# Design review: a nanobody against a Bacillota spore coat protein

Target, spore coat protein from a Bacillota bacterium: MVQTQGLTPTESWFAHEQLSKEQLCLKKCGIYSNQIQDPQLKGSVQRLIDSCQRHVNALQGIVGQTNM

Starting nanobody, numbered sequentially along the chain: QVQLQESGGGLVQAGGSLRLSCAASERTLSNYAVGWFRQGPGKEREFAAAIYWRRGSTYYADSVKGRFTISRDNDKNTVYLQMNSLKPDDTAVYYCAAMREKRDPITGLYEVTIYWGQGTQVTVSS

Modelled complex:
Amino acid sequence: MVQTQGLTPTESWFAHEQLSKEQLCLKKCGIYSNQIQDPQLKGSVQRLIDSCQRHVNALQGIVGQTNM
Amino acid sequence: QVQLQESGGGLVQAGGSLRLSCAASERTLSNYAVGWFRQGPGKEREFAAAIYWRRGSTYYADSVKGRFTISRDNDKNTVYLQMNSLKPDDTAVYYCAAMREKRDPITGLYEVTIYWGQGTQVTVSS
């Protein structure tokens, strides 16, 4: 059993698909954030950006361990 | 950038065979992993099979192992899914997906893009 190896095929597809979705989230939030004037909504969008960024950072480490 | 077109679906009797094709608009899939996913009536989309260009390996979900075979024709920029011994439970829309992982040479970070086809219906009657 290789304990330091990457993910199973299903886990690899999940990690990559999730990273792609989080990267899209950041792109969309960036576009819309510049158009939002309501302070409460702007704050909520910023919290979403922060969350997506944390997820991207975590997924980057996971994706880097795959043997794709 | 990449358009995927599935073909080869249809109606088949249980025990029969079908071959699905996934043709890419770009001439090369050399930097892509290509997979087949399926979504049956009232079910979530699930992984069926994949072929990885870097490792040269194929992978299958347990539910299709031994019955389905994924392959590539590099000259035609096409991936195939040969489905044998079909069962009614194999009834689903089958989607082709191509996944590209691009590493930024400056930051070392990965950018992942996934392209999906429109799907092709496979119906297996008893």

All structures and outcomes here are computed predictions, not laboratory measurements.

## R55M+Y59L

In the binder's CDR2, Arg55 hydrogen-bonds to the backbone of target Asn67, and Tyr59 rests against target Pro9. With R55M+Y59L, the binder ends up with weaker predicted binding than the starting design, which remains the incumbent. The variant cannot be placed reliably on the target. Methionine lacks arginine's hydrogen-bond donors, but either mutation could be responsible.

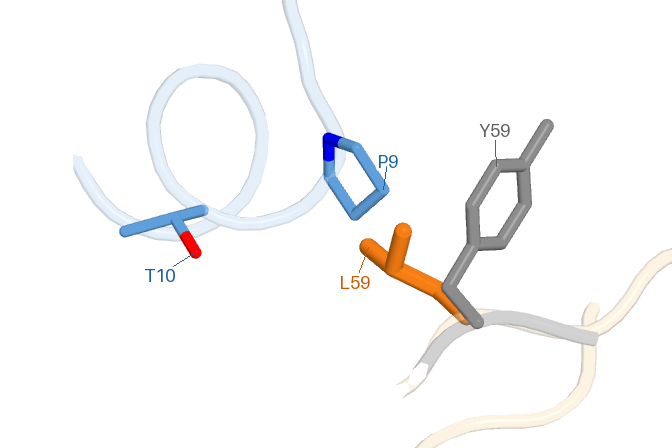
Y59L, overlaid on the earlier pose near target Pro9 and Thr10, with the old side chain gray, the new one orange and target residues blue. Only one of the repeated predictions is pictured each time, with dashes for its possible hydrogen bonds; the description keeps to bonds found in a majority of the models.

## L109H

Leu109 in CDR3 lies against target Gln60. L109H performs like the incumbent in prediction and is not adopted. Histidine keeps the Gln60 contact, suggesting that this polar neighbor accepts either side chain.

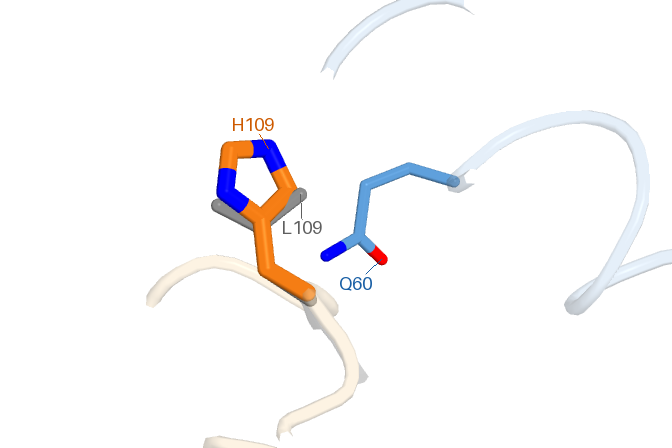
L109H beside target Gln60.

## Y52E+Y110L+V112L

Tyr52 in CDR2 touches target Met68. In CDR3, Tyr110 covers target Val63 and Gly64, and its backbone bonds to Gln23 and Gln60. Binder Val112 sits against target His16, Leu19 and Ser20, with backbone bonds to Ser20 and Gln23.

With all three mutated, modelled binding drops. No dependable pose emerges, so the cause remains unassigned.

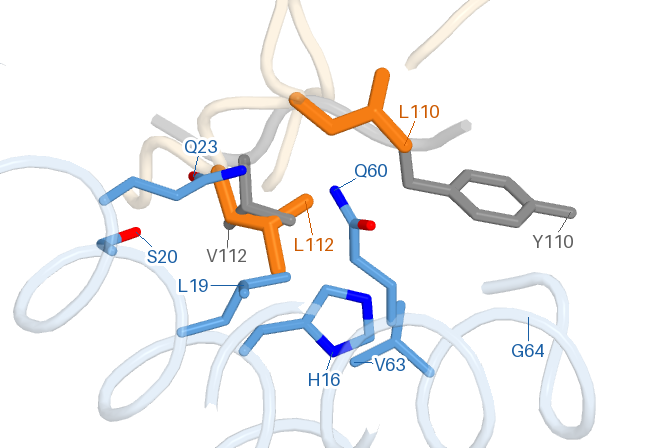
V112L and Y110L among target His16, Leu19, Ser20, Gln23, Gln60, Val63 and Gly64.

## Y52M+V112H

This variant replaces the binder's Tyr52, beside target Met68, and Val112, beside target Leu19. The short version: likely worse binding. Its placement is uncertain, though a larger, polar ring may fit poorly in valine's site.

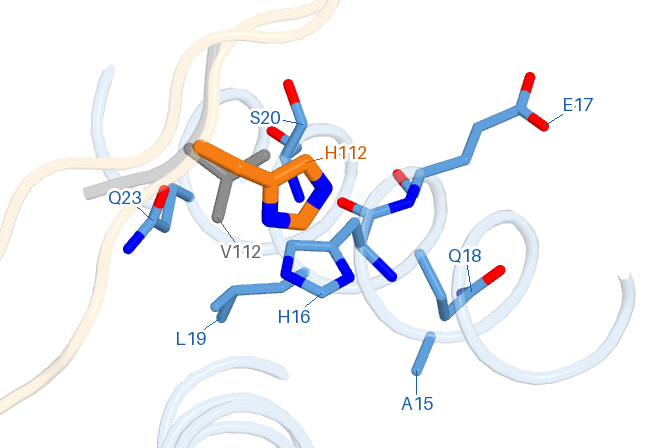
V112H, overlaid on the earlier pose near target His16, Leu19, Ser20 and Gln23.

## R55L+Y59T+V112R

Binder Arg55, Tyr59 and Val112 contact target Asn67, Pro9 and the Leu19 region, respectively. Evaluated together, the mutations hurt predicted binding, and the starting design stays. There is no trustworthy complex to inspect. Forcing a long, charged arginine against Leu19 is one plausible cost.

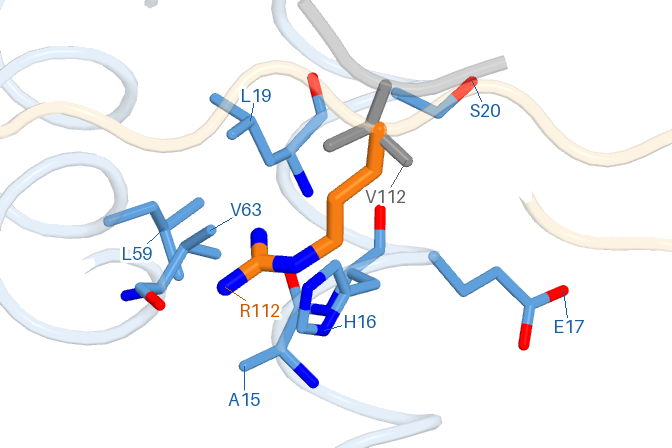
V112R, overlaid on the earlier pose near target His16, Leu19, Ser20 and Val63.

## M99R

Met99 in CDR3 touches target Trp13, His16 and Met68. M99R makes predicted binding stronger and becomes the incumbent.

Arginine stays against Trp13 and His16 and hydrogen-bonds to the Met68 backbone, while binder Tyr59 also reaches Met68. The likely advantage is a side chain whose stem preserves packing while its tip supplies a donor that methionine lacks.

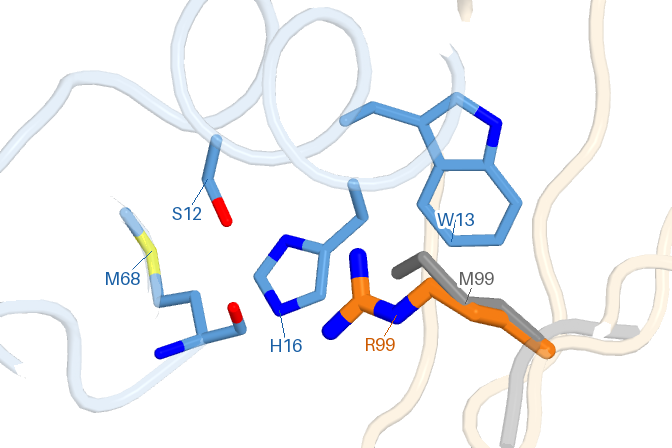
M99R with target Ser12, Trp13, His16 and Met68.

## I114F

Ile114 in CDR3 touches only target Glu17. With I114F, the binder ends up binding better in the model, and the mutation is carried forward.

The phenyl ring spans target Trp13, His16, Glu17 and Ser20, probably covering helix surface that isoleucine leaves open. Binder Ala33 replaces Ala97 as a contact for Trp13, and binder Trp116 reaches Glu17.

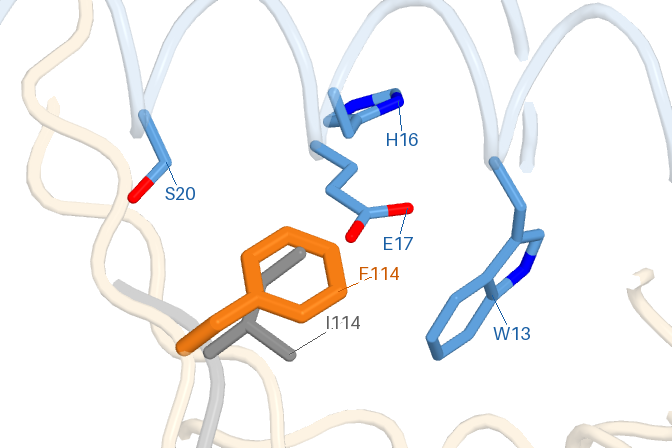
I114F against target Trp13, His16, Glu17 and Ser20.

## Y59W

Binder Tyr59 now lies against target Pro9 and Met68. Y59W underperforms the incumbent by a wide predicted margin. Tryptophan retains these neighbors and adds target Val2, while binder Trp116 loses Glu17. These contacts do not explain so large a decline.

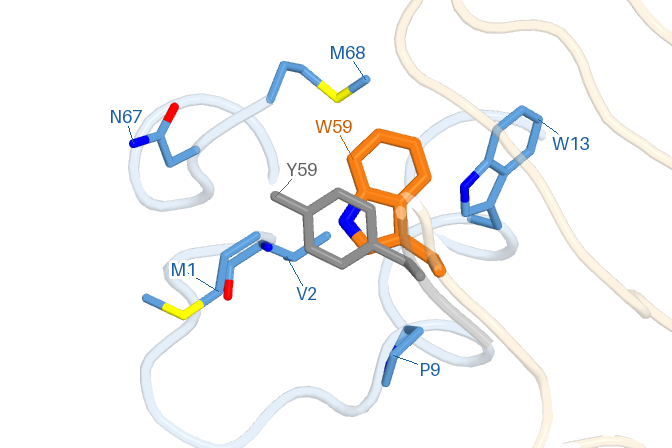
Y59W near target Val2, Pro9, Trp13 and Met68.

## A50K

Ala50 in CDR2 sits against target Trp13. With A50K, binding falls sharply, per the model. No reliable pose results, but the likeliest explanation is that a long, charged side chain cannot fit where a methyl group meets the indole ring.

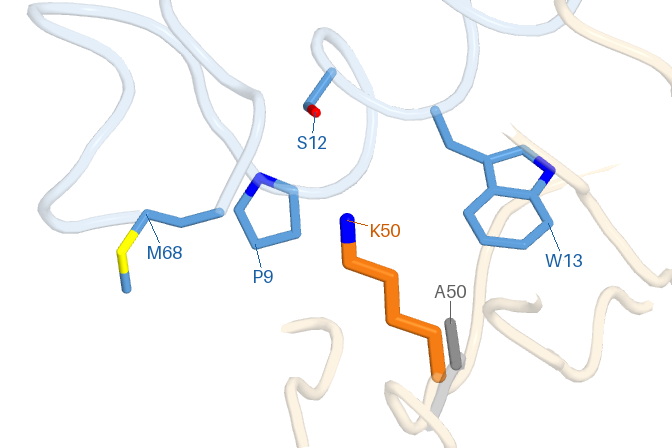
A50K near target Pro9, Ser12, Trp13 and Met68.

## Y110G+E111Y+F114H

In CDR3, Tyr110 covers target Val63 and Gly64, Glu111 forms a salt bridge with target Lys27, and Phe114 spans the Trp13 helix. In short, this variant likely binds far worse. Its position is unresolved. It gives up an aromatic ring and a charge pair and makes another ring polar, any of which could matter.

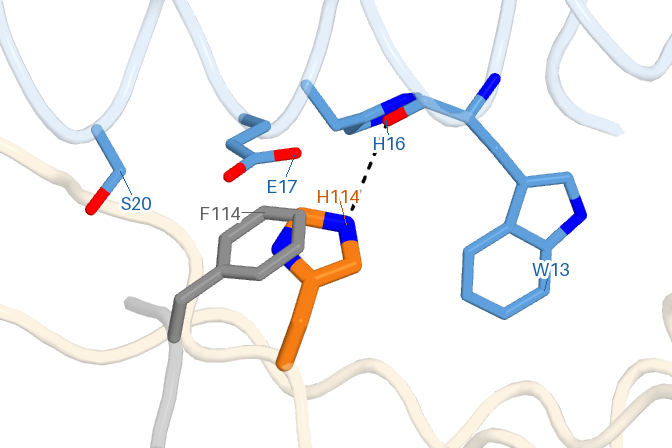
F114H near target Trp13, His16, Glu17 and Ser20.

## A33L+E101R

Ala33 in CDR1 touches target Trp13, and Glu101 in CDR3 hydrogen-bonds to target His16. On evaluation, the pair helps predicted binding and joins the incumbent.

Leu33 bridges Trp13 and Met68. Arg101 keeps the His16 bond and reaches the backbone of target Val63 and Thr66. Arginine can donate to carbonyls exposed at a helix end, which glutamate cannot, although neither mutation is tested alone.

The framework contacts also shift. Binder Phe37 gains target Thr10 and Phe14, and the backbone of binder Phe47 bonds to Thr10. Binder Arg45 loses its salt bridge with target Glu17, along with its proximity to like-charged Lys21.

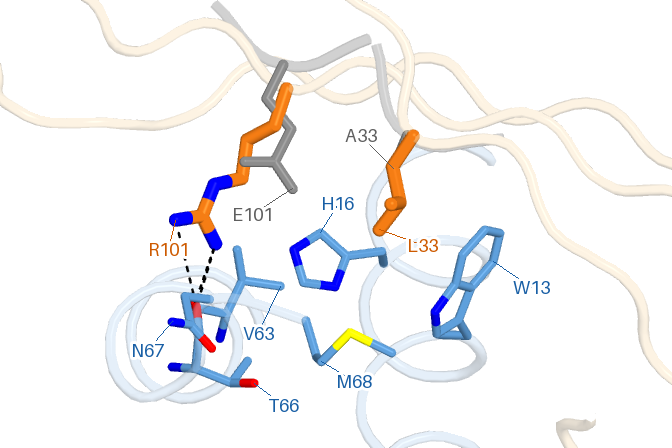
E101R and A33L with target Trp13, His16, Val63, Thr66, Asn67 and Met68.

## A97V+L109A

In the current incumbent's CDR3, Ala97 again touches target Trp13, and Leu109 meets target Gln60. A97V+L109A makes predicted binding weaker.

Val97 still contacts Trp13, but Ala109 only grazes Gln60, and the framework's new contacts with target Thr10 and Phe14 disappear. Either crowding at Trp13 or lost coverage of Gln60 could account for the result.

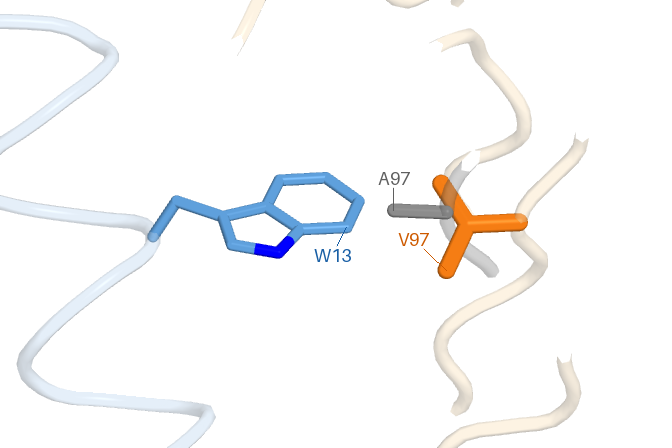
A97V beside target Trp13.

## Y52M+E111K+F114Y

Binder Tyr52 now bonds to the target's Asn67 backbone, Glu111 pairs with target Lys27, and Phe114 touches target Trp13 and Glu17. With these mutations, the binder ends up far worse in predicted binding.

Met52 touches target Met68 instead, and Lys111 merely brushes target Gln23. Tyr114 covers the helix and bonds to the Glu17 backbone, yet binder Phe37 again loses Thr10 and Phe14. Reversing the charge near Lys27 is a plausible but unisolated cause.

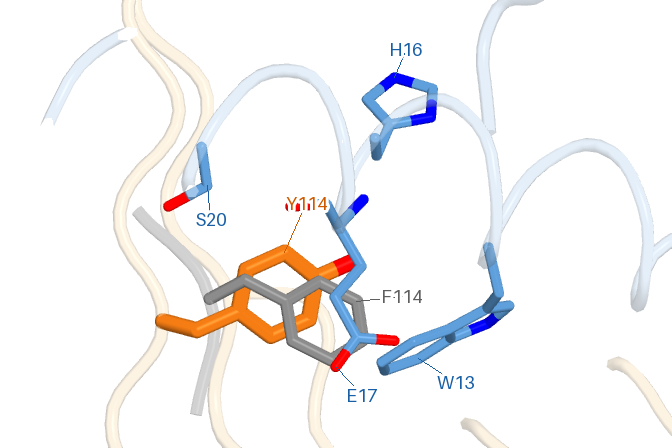
F114Y with target Trp13, His16, Glu17 and Ser20.

## F114S

Binder Phe114, against target Trp13 and Glu17, is mutated alone here. F114S underperforms the incumbent in prediction.

Serine hydrogen-bonds to Glu17 but leaves Trp13. Binder Phe47 also loses Trp13, and Phe37 loses target Thr10 and Phe14. A small polar group apparently cannot replace the ring's broad coverage.

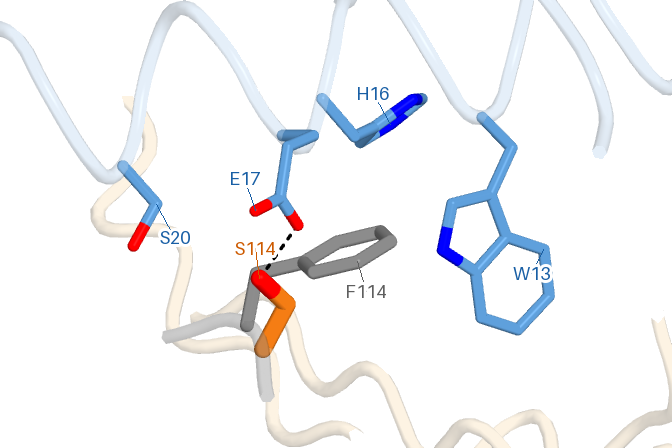
F114S near target Trp13, His16, Glu17 and Ser20.

## Y110N

Binder Tyr110 lays its ring over target Val63 and Gly64. With Y110N, modelled binding drops.

Asparagine preserves the backbone bonds to target Gln23 and Gln60, adds a side-chain bond to Gln60 and still touches Val63, but loses Gly64. Glycine leaves a flat patch on a helix, which a ring probably covers better than an amide.

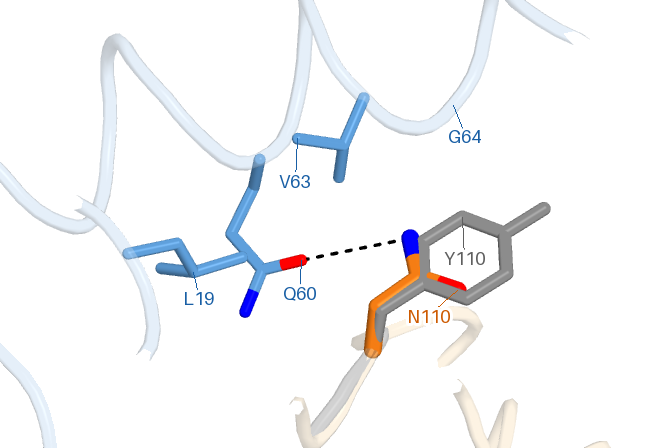
Y110N near target Leu19, Gln60, Val63 and Gly64.

## L33W+R101N+V112L

Binder Leu33 bridges target Trp13 and Met68, Arg101 bonds to target His16, Val63 and Thr66, and Val112 sits against the Leu19 region. The short version: likely much worse binding.

Trp33 keeps leucine's partners, Asn101 retains only His16, and Leu112 loses the backbone bond to target Ser20. Shorter reach at 101 and extra bulk at 33 or 112 may all contribute.

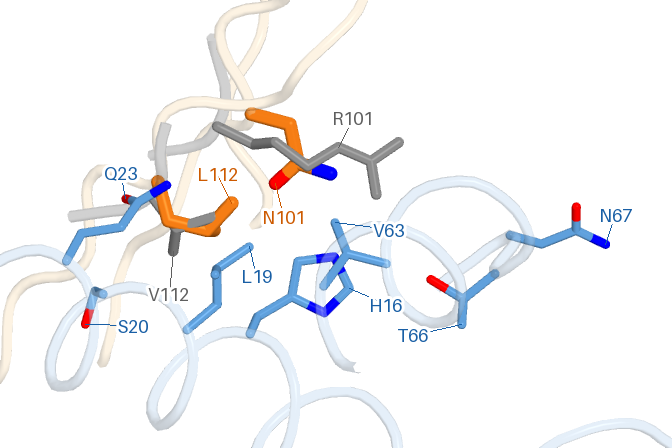
V112L and R101N among target His16, Leu19, Ser20, Gln23, Val63, Thr66 and Asn67.

## Y52H+R99K+Y110W

Binder Tyr52 bonds to the target's Asn67 backbone. Arg99 lies against target Trp13 and His16, bonding to His16 and the Met68 backbone, and Tyr110 covers target Val63 and Gly64. Evaluated together, the mutations help predicted binding, and all are kept.

His52 has no consistent partner. Lys99 preserves the packing and bonds to both the backbone and side chain of Asn67, which binder Leu33 and Arg101 now touch too. Trp110 retains tyrosine's contacts. A closer hold on the Asn67 loop or a broader ring over Gly64 could explain the gain.

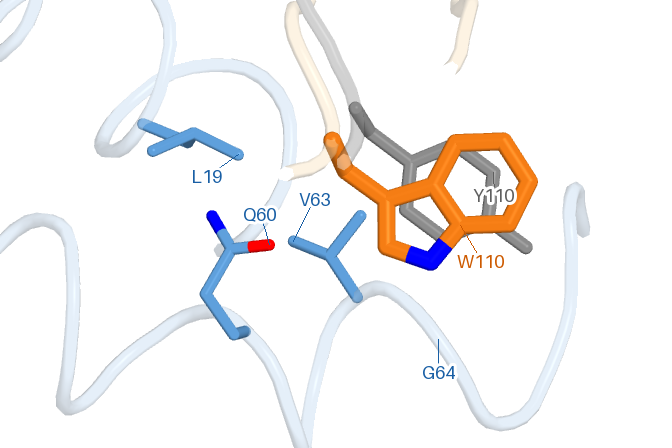
Y110W with target Leu19, Gln60, Val63 and Gly64.

## The resulting design

The best design overall carries A33L+Y52H+M99K+E101R+Y110W+I114F. It has a confidently modelled interface and is predicted to bind far better than the starting nanobody.

Final sequence: QVQLQESGGGLVQAGGSLRLSCAASERTLSNYLVGWFRQGPGKEREFAAAIHWRRGSTYYADSVKGRFTISRDNDKNTVYLQMNSLKPDDTAVYYCAAKRRKRDPITGLWEVTFYWGQGTQVTVSS

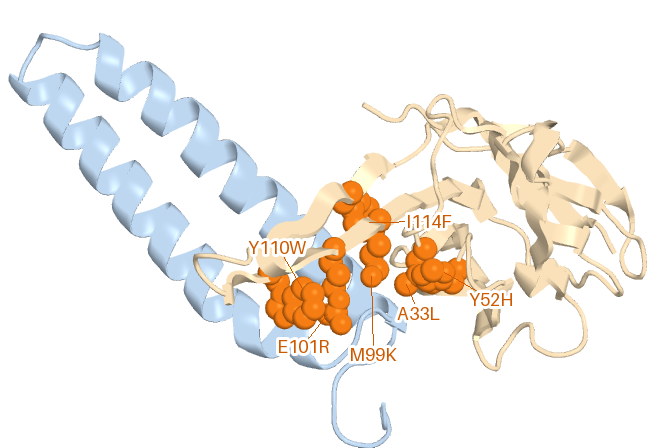
The final complex, with the target pale blue, the binder pale orange and side chains that differ from the start as orange spheres.

## What the predictions favor

The interface centers on target Trp13, surrounded by binder Leu33, Phe37, Ala50, Ala97, the stem of Lys99 and Phe114. The predictions favor keeping position 50 small and, less certainly, position 97. At 114, phenylalanine beats both isoleucine and serine. Framework Phe37, Phe47 and Trp116 extend the aromatic coverage across target Pro9, Thr10, Phe14 and Glu17.

Toward the target's C-terminus, long, positively charged donors are favored at binder 99 and 101, reaching the backbone from Val63 to Met68. The evidence is strongest at 99, where arginine is tested alone.

Binder 110 and 112 hold target Ser20, Gln23 and Gln60 through backbone bonds. A large aromatic suits 110, over target Val63 and Gly64. Valine is the safer choice at 112, although its larger replacements appear only in combinations. Position 109 tolerates leucine or histidine.

The predictions argue against lysine at 50, tryptophan at 59, and trading the rings at 110 or 114 for small polar groups, even when these add a hydrogen bond. More tentatively, they discourage removing the negative charge at binder 111, near target Lys27.